# Reshaping a minibinder for an SRPBCC domain protein

The surface this minibinder covered was largely hydrophobic. Phenylalanines and aliphatic side chains from a helix, several strands and nearby loops lay among a few polar and charged groups. It belonged to an SRPBCC domain-containing protein from Arcobacteraceae, and the binder was a three-helix design of 63 residues. All structures and outcomes here were computed by a prediction model, with no experimental check.

Target sequence: MFKNSITTEIKIKSNIEDVWKEFINFEEYKNWNPAIYEVTGNLKDNEIIKIVVNANGSTMVFKPKILKYKENSELRWLGRLFIPKIFDGEHYFIVKDNLDGTTTFIHGENFSGVLIPFFTKMILDTKKNFEAMNEELKKRAENDL

Starting binder: ESLIAEAKEELEEIADEEGHVDDEFVEEQLEALIKAIKEYVPDEDAEELAKLLRELVARLKKK

Modelled complex:
């Protein structure tokens, strides 16, 4: 079974609580988030949520399972296509306090499944989408809006 | 080639192991996956993968 991964991070000149507040304000995602349009459901371990993502200018719906939610710390979920082991993605968001008034936002995904080796280029493009989302989150968390 | 042959074997194992699956979400995900394959995978491999995935879904619907 094949594996790949993405890790991105960005330093945000705001405290951890303000960054997290902007991050979980899912109602605003359609106004700023280039990768994820909607997140709905209960952010509780083992719950199934609904996400709506940008797929080349259209929308795609996924129903991942929450693996971990800890306020002001981590959101992690496991998404899969119709059955496991085809193309699974463990997507995570972590905030870390730098203890100087700034926050490191870590954004990544661990991929596994039969199809992973065919999608190396798509995974690189996905990393660019993660970096774009990180930049927009930074702009919002650093602004008075 | 050998990557396609390995994928075929693993898809057969998945098809043997998984139970019945049939809902509109499965069809939507299948078509989105095939679209991604055609965009990112060379045409020869893309055609074979799409065929294997359609066969997988058809088999799971019949279980």
């Amino acid at each position: 079974m094949f594996k790949n991964s993405i890790t991105t991070e960005i330093k945000i000149k705001s405290n951890i609580e303000d960054v997290w507040k902007e991050f979980i304000n899912f109602e605003e995602y359609k106004n700023w988030n280039p990768a994820i349009y909607e997140v709905t459901g209960n952010l509780k371990d083992n719950e199934i949520i609904k996400i709506v993502v940008n797929a080349n200018g259209s929308t795609m719906v996924f129903k991942p399972k929450i693996l971990k939610y800890k306020e002001n710390s981590e959101l992690r979920w496991l998404g899969r296509l119709f059955i496991p082991k085809i193309f699974d993605g463990e997507h995570y968001f972590i905030v870390k306090d730098n203890l100087d008034g700034t926050t490191t936002f870590i954004h990544g995904e661990n991929f596994s499944g039969v199809l992973i080796p065919f999608f190396t280029k798509m995974i690189l493009d996905t990393k660019k989408n993660f970096e774009a989302m990180n930049e927009e989150l930074k702009k919002r968390a650093e602004n008075d809006l | 080639e050998s990557l396609i042959a390995e994928a075929k074997e693993e898809l057969e194992e998945i098809a043997d192991e998984e139970g019945h699956v049939d809902d509109e979400f499965v069809e939507e995900q299948l078509e989105a996956l095939i679209k991604a394959i055609k965009e990112y995978v060379p045409d020869e491999d893309a055609e074979e993968l799409a065929k294997l995935l359609r066969e997988l879904v058809a088999r799971l619907k019949k279980k």

Each step made one or two replacements in the parent sequence, the best binder so far, and was compared with it.

## Step 1: E18D/L49F

E18D/L49F was predicted to destabilize the complex severely. In the parent sequence, the binder's loop residue Glu18 touched target Pro84, and Leu49 in its third helix lay against target Phe118. The variant could not be placed reliably, so its contacts offered no explanation, and it was dropped.

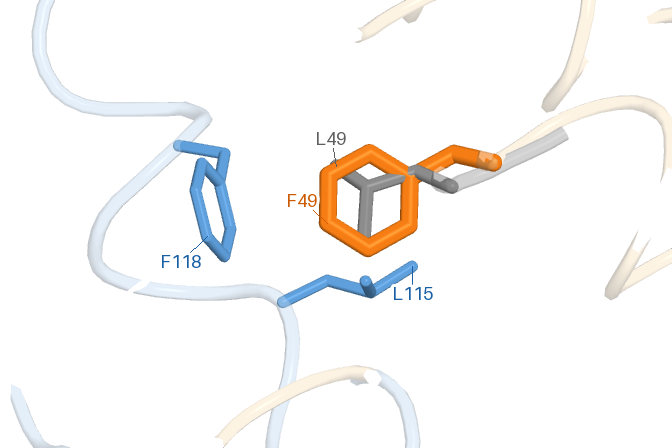
L49F near target Leu115 and Phe118, with the old side chain gray, the new one orange and target residues blue. In every panel, a dashed line is a polar contact in that particular model; the text goes by what most predictions agree on, which may be fewer bonds.

## Step 2: L11A/A36N

The predicted effect of L11A/A36N was negative. Shortening Leu11 in the binder's first helix removed its contact with target Val114. In the second helix, Ala36 had rested against target Phe119, whereas asparagine only grazed that ring and its neighbors. Either lost hydrophobic contact or a polar amide in oily surroundings could have been responsible.

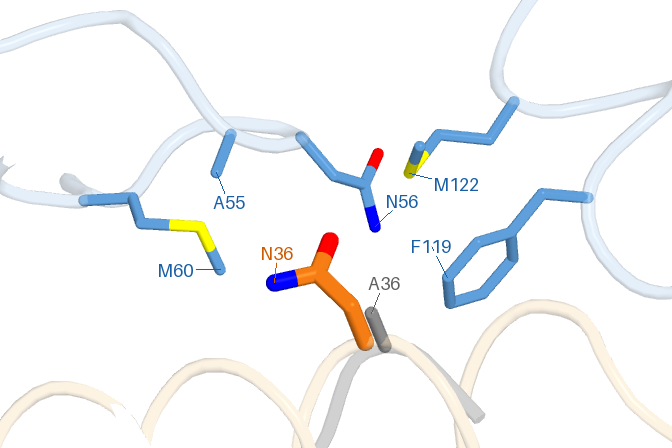
A36N with target Ala55, Asn56, Met60, Phe119 and Met122.

## Step 3: L49Y

On its own, L49Y was predicted to be highly damaging. The binder's Leu49 had met target Phe118, but with tyrosine there was no dependable binding arrangement. A bulky, rigid ring probably fitted poorly here, which could also account for step 1.

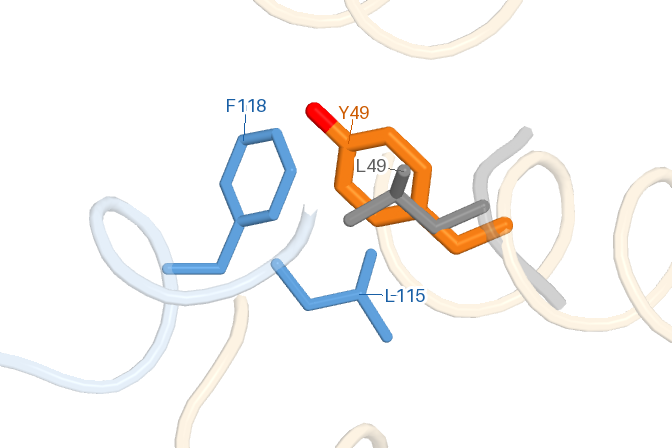
L49Y beside target Leu115 and Phe118.

## Step 4: E10L/K35R

E10L/K35R was predicted to strengthen binding. Leu10, in the binder's first helix, kept the glutamate's contact with target Val114 and added target Phe2. Arg35, in the second helix, just brushed target Thr59, where lysine had made no lasting contact. Trading a charge for a hydrocarbon beside two nonpolar residues was a plausible gain, though neither replacement was tested alone. Both entered the parent sequence.

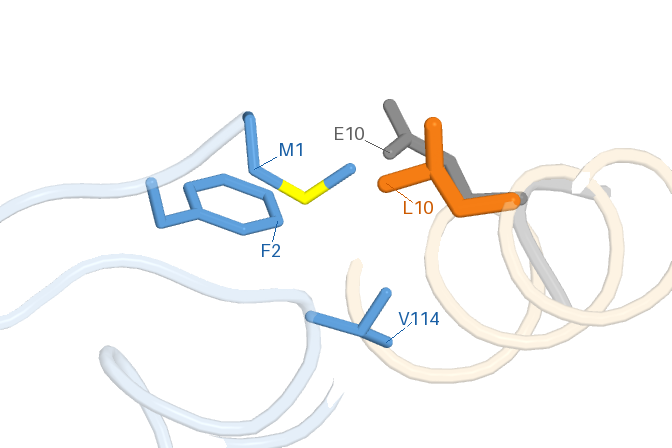
E10L with target Met1, Phe2 and Val114.

## Step 5: I4R/F25Y

A large predicted loss of binding followed I4R/F25Y. Ile4, in the binder's first helix, had leaned on target Phe118, which arginine hardly reached. In the second helix, Tyr25 retained the phenylalanine's contacts with target Val61 and Lys63. That pointed toward lost hydrophobic cover at position 4, without excluding a cost from the new hydroxyl.

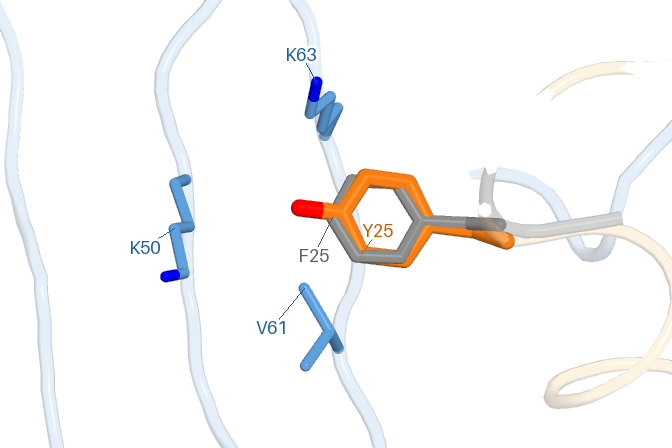
F25Y with target Lys50, Val61 and Lys63.

## Step 6: V26L/L56V

V26L/L56V was predicted to be tolerated, with no clear gain. Binder position 26 stayed against target Phe82, while position 56 gave up target Ile83 and only skimmed Phe82. Other binder contacts appeared, such as Leu53 with target Phe82, but Phe25 lost its partners. These shifts may have cancelled out, and the parent sequence stayed.

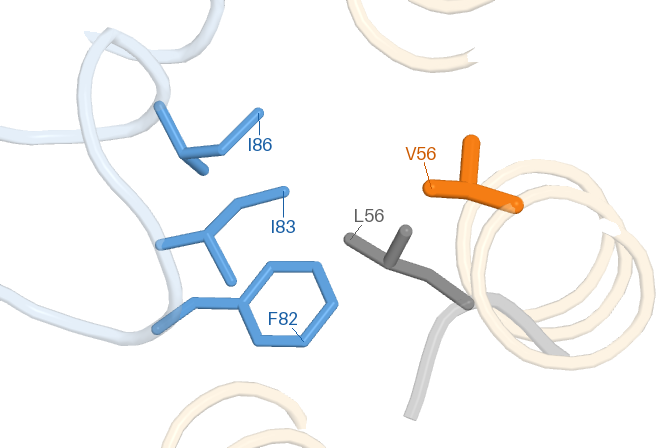
L56V near target Phe82, Ile83 and Ile86.

## Step 7: E6R

Reversing a charge with E6R left predicted binding about the same. Glutamate and arginine both lay against target Phe2 from the binder's first helix, suggesting that this contact did not depend on the sign of the charge. Glu6 was retained.

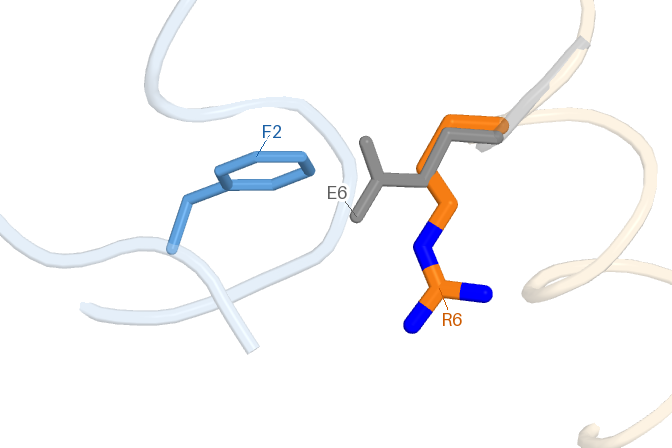
E6R beside target Phe2.

## Step 8: A7G/V21T

The predicted effect of A7G/V21T was strongly negative. The binder's Ala7 had touched target Phe118, and its loop residue Val21 had lightly met target Phe82 and Ile83. Neither new residue held a contact. Glycine may also have loosened the first helix, since it favors helices much less than alanine does.

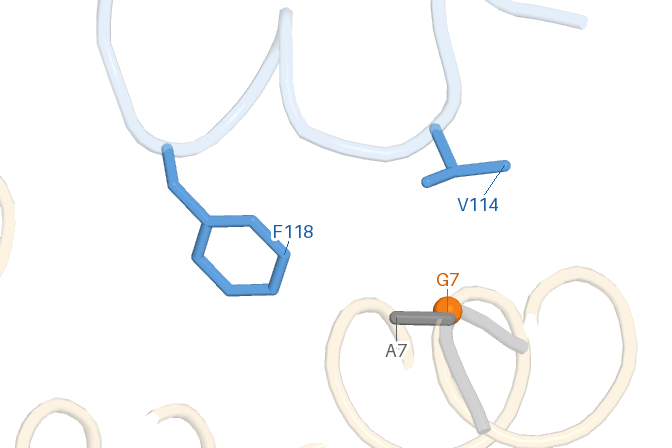
A7G with target Val114 and Phe118.

## Step 9: L11P/E17Q

L11P/E17Q was predicted to weaken binding sharply. Binder position 11 lost target Val114, and neutral Gln17 could not maintain the glutamate's salt bridge to target Lys85. The binder's Ile14 and Glu18 also left that target loop. Proline lacks the backbone hydrogen a helix needs, so distortion could have compounded the loss of charge pairing.

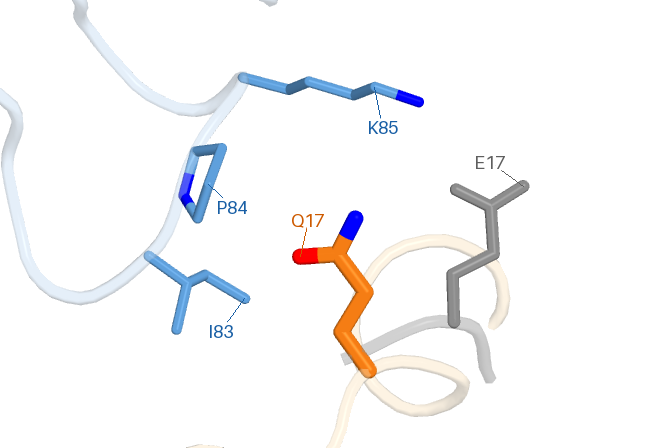
E17Q near target Ile83, Pro84 and Lys85.

## Step 10: I14T/L49M

For I14T/L49M, the prediction was a much less stable complex. Binder position 14 moved from target Lys85 to Ile83 and Ile86, placing a polar threonine against nonpolar side chains. Met49 kept target Phe118 and added Leu115, while the binder's Leu3 and Leu56 lost contacts. The mixed gains and losses did not reveal which replacement was costly.

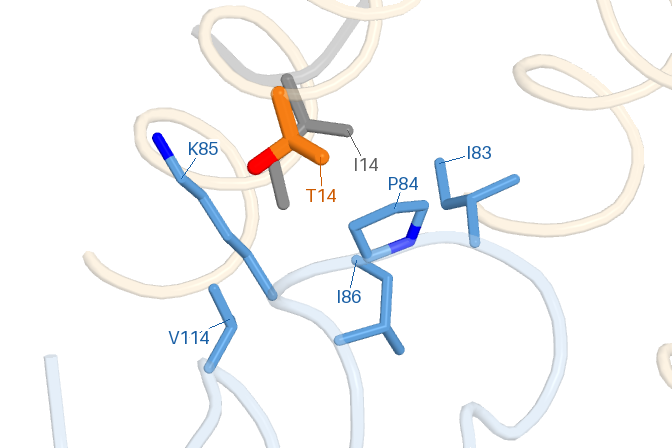
I14T with target Ile83, Pro84, Lys85, Ile86 and Val114.

## Step 11: L11I/Y40F

Although conservative, L11I/Y40F was predicted to destabilize the complex. The binder's Ile11 still met target Val114. At the end of the second helix, removing the hydroxyl of Tyr40 cost hydrogen bonds to target Asn56 and Asp125, and the Lys121 contact went too. Those losses offered a likely explanation, though isoleucine's weaker helix preference may have contributed.

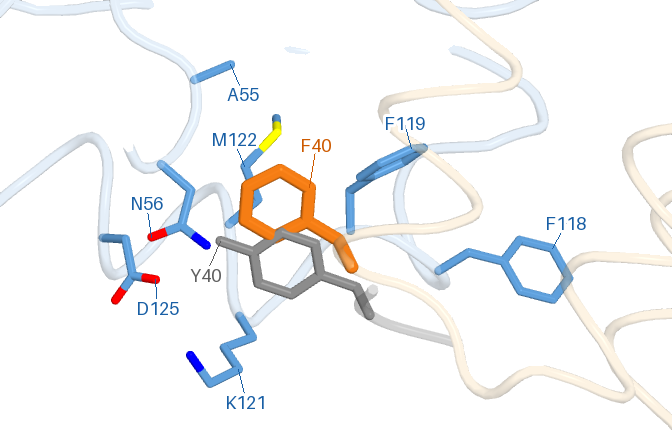
Y40F among target residues including Asn56, Phe119, Lys121, Met122 and Asp125.

## Step 12: A7S/L33Q

A7S/L33Q was predicted to be damaging. The binder's Ser7 stayed against target Phe118. Leu33, midway along the second helix, had bridged target Leu81, Phe82, Leu115 and Phe119, but glutamine lost both aromatic partners. Binder Gln29 also lost its hydrogen bond to the target's Val61 backbone. An amide probably suited this hydrophobic hollow poorly.

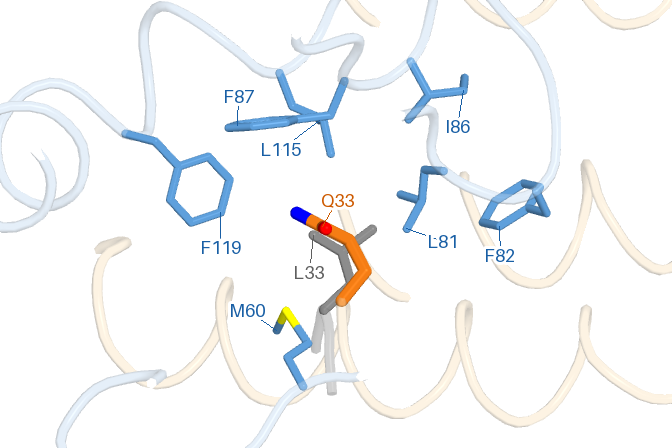
L33Q among target residues including Leu81, Phe82, Leu115 and Phe119.

## Step 13: L30Y

The single replacement L30Y was predicted to stabilize the complex. Both side chains met target Phe82 from the binder's second helix, but tyrosine presumably offered the ring a broader surface. Elsewhere, binder Val41 gained target Phe119, while a few contacts lapsed, including the hydrogen bond from binder Tyr40 to target Asn56. Tyr30 joined the parent sequence.

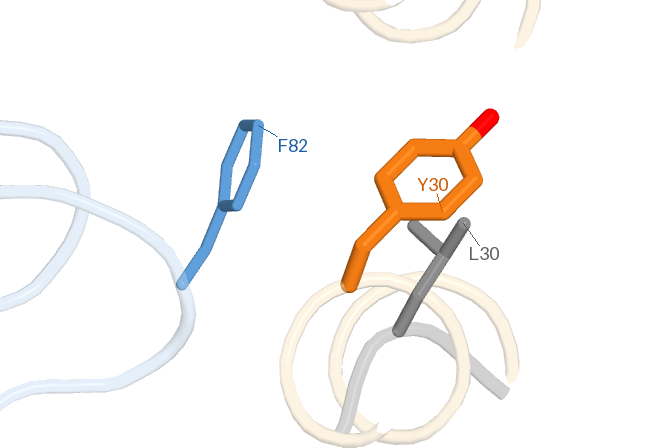
L30Y beside target Phe82.

## Step 14: Y30G/A36G

With Y30G/A36G, predicted binding weakened. The binder's Tyr30 and Ala36 had covered target Phe82 and Phe119 respectively, and the glycines scarcely reached either. Binder Phe25 shifted from the target's Val61–Lys63 strand toward Phe82. Less hydrophobic surface and a floppier second helix were both plausible causes.

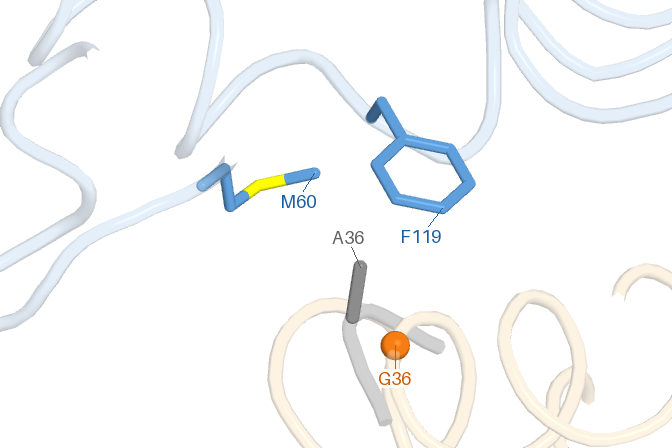
A36G near target Met60 and Phe119.

## Step 15: E18Q/V57I

E18Q/V57I was predicted to be advantageous. The binder's Glu18 had by now only glanced off target Ile83 and Pro84, whereas neutral glutamine settled against Ile83. In the third helix, Ile57 kept the valine's contact with target Phe82 while adding a carbon. Either might have improved the fit to this nonpolar loop, and both were carried forward.

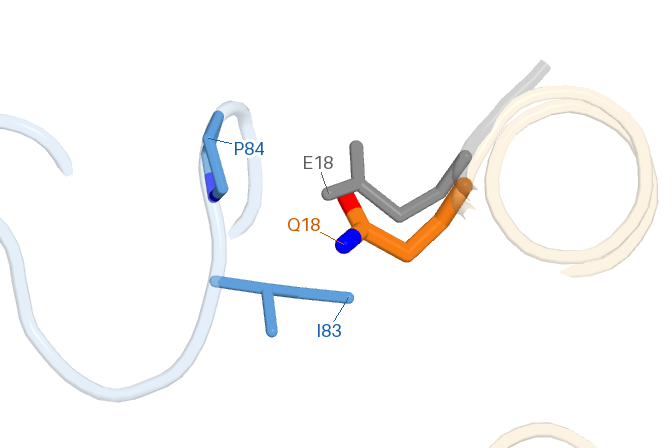
E18Q with target Ile83 and Pro84.

## Step 16: L52A/I57Y

The predicted effect of L52A/I57Y was neutral. Binder position 52 made no persistent target contact in either form, and Tyr57 met target Phe82 as isoleucine had. Binder Gln29 gained a hydrogen bond to the target's Arg80 backbone, while binder Leu56 lost target Phe82. The extra ring brought no evident benefit, and the pair was not kept.

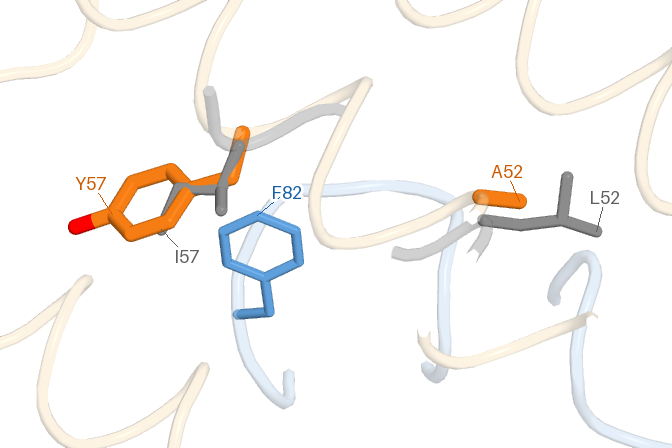
I57Y and L52A, shown with target Phe82.

## What the predictions favored

The best design came from step 15 and carried E10L/E18Q/L30Y/K35R/V57I. It was predicted to bind far better than the starting design, with a confidently modelled interface.

Final binder: ESLIAEAKELLEEIADEQGHVDDEFVEEQYEALIRAIKEYVPDEDAEELAKLLRELIARLKKK

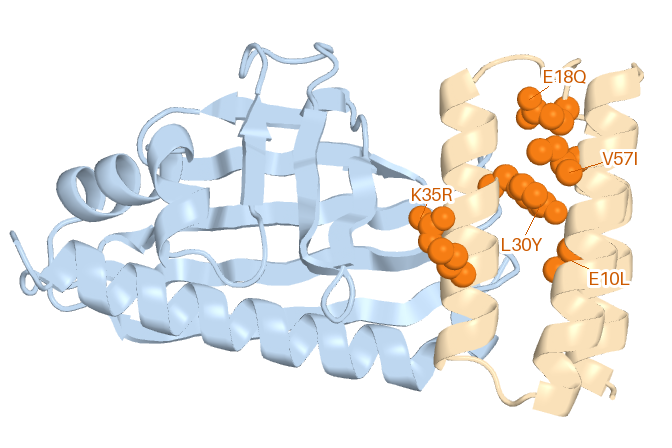
The final complex, with the target pale blue, the binder pale orange and side chains that differ from the start as orange spheres.

The predictions favored hydrophobic cover for three target phenylalanines. Phe118 was served by the binder's Leu3, Ile4, Ala7 and Leu49, Phe119 by Leu33, Ala36, Ile37 and Tyr40, and Phe82 by Val26, Tyr30, Leu33, Leu56 and Ile57. Leucines at binder positions 10 and 11 suited target Val114. The single replacements gave the clearest lessons: tyrosine was favored at 30, leucine was much preferred to tyrosine at 49, and either charge worked at 6.

Around the edge, the favored binder had Glu17 paired with target Lys85, a neutral Gln18 by target Ile83, and tyrosine rather than phenylalanine at 40, though these preferences came from paired replacements. With the same caution, the predictions argued against glycine or proline in the contacting helices, and against polar or charged side chains at binder positions 4, 14, 33 and 36.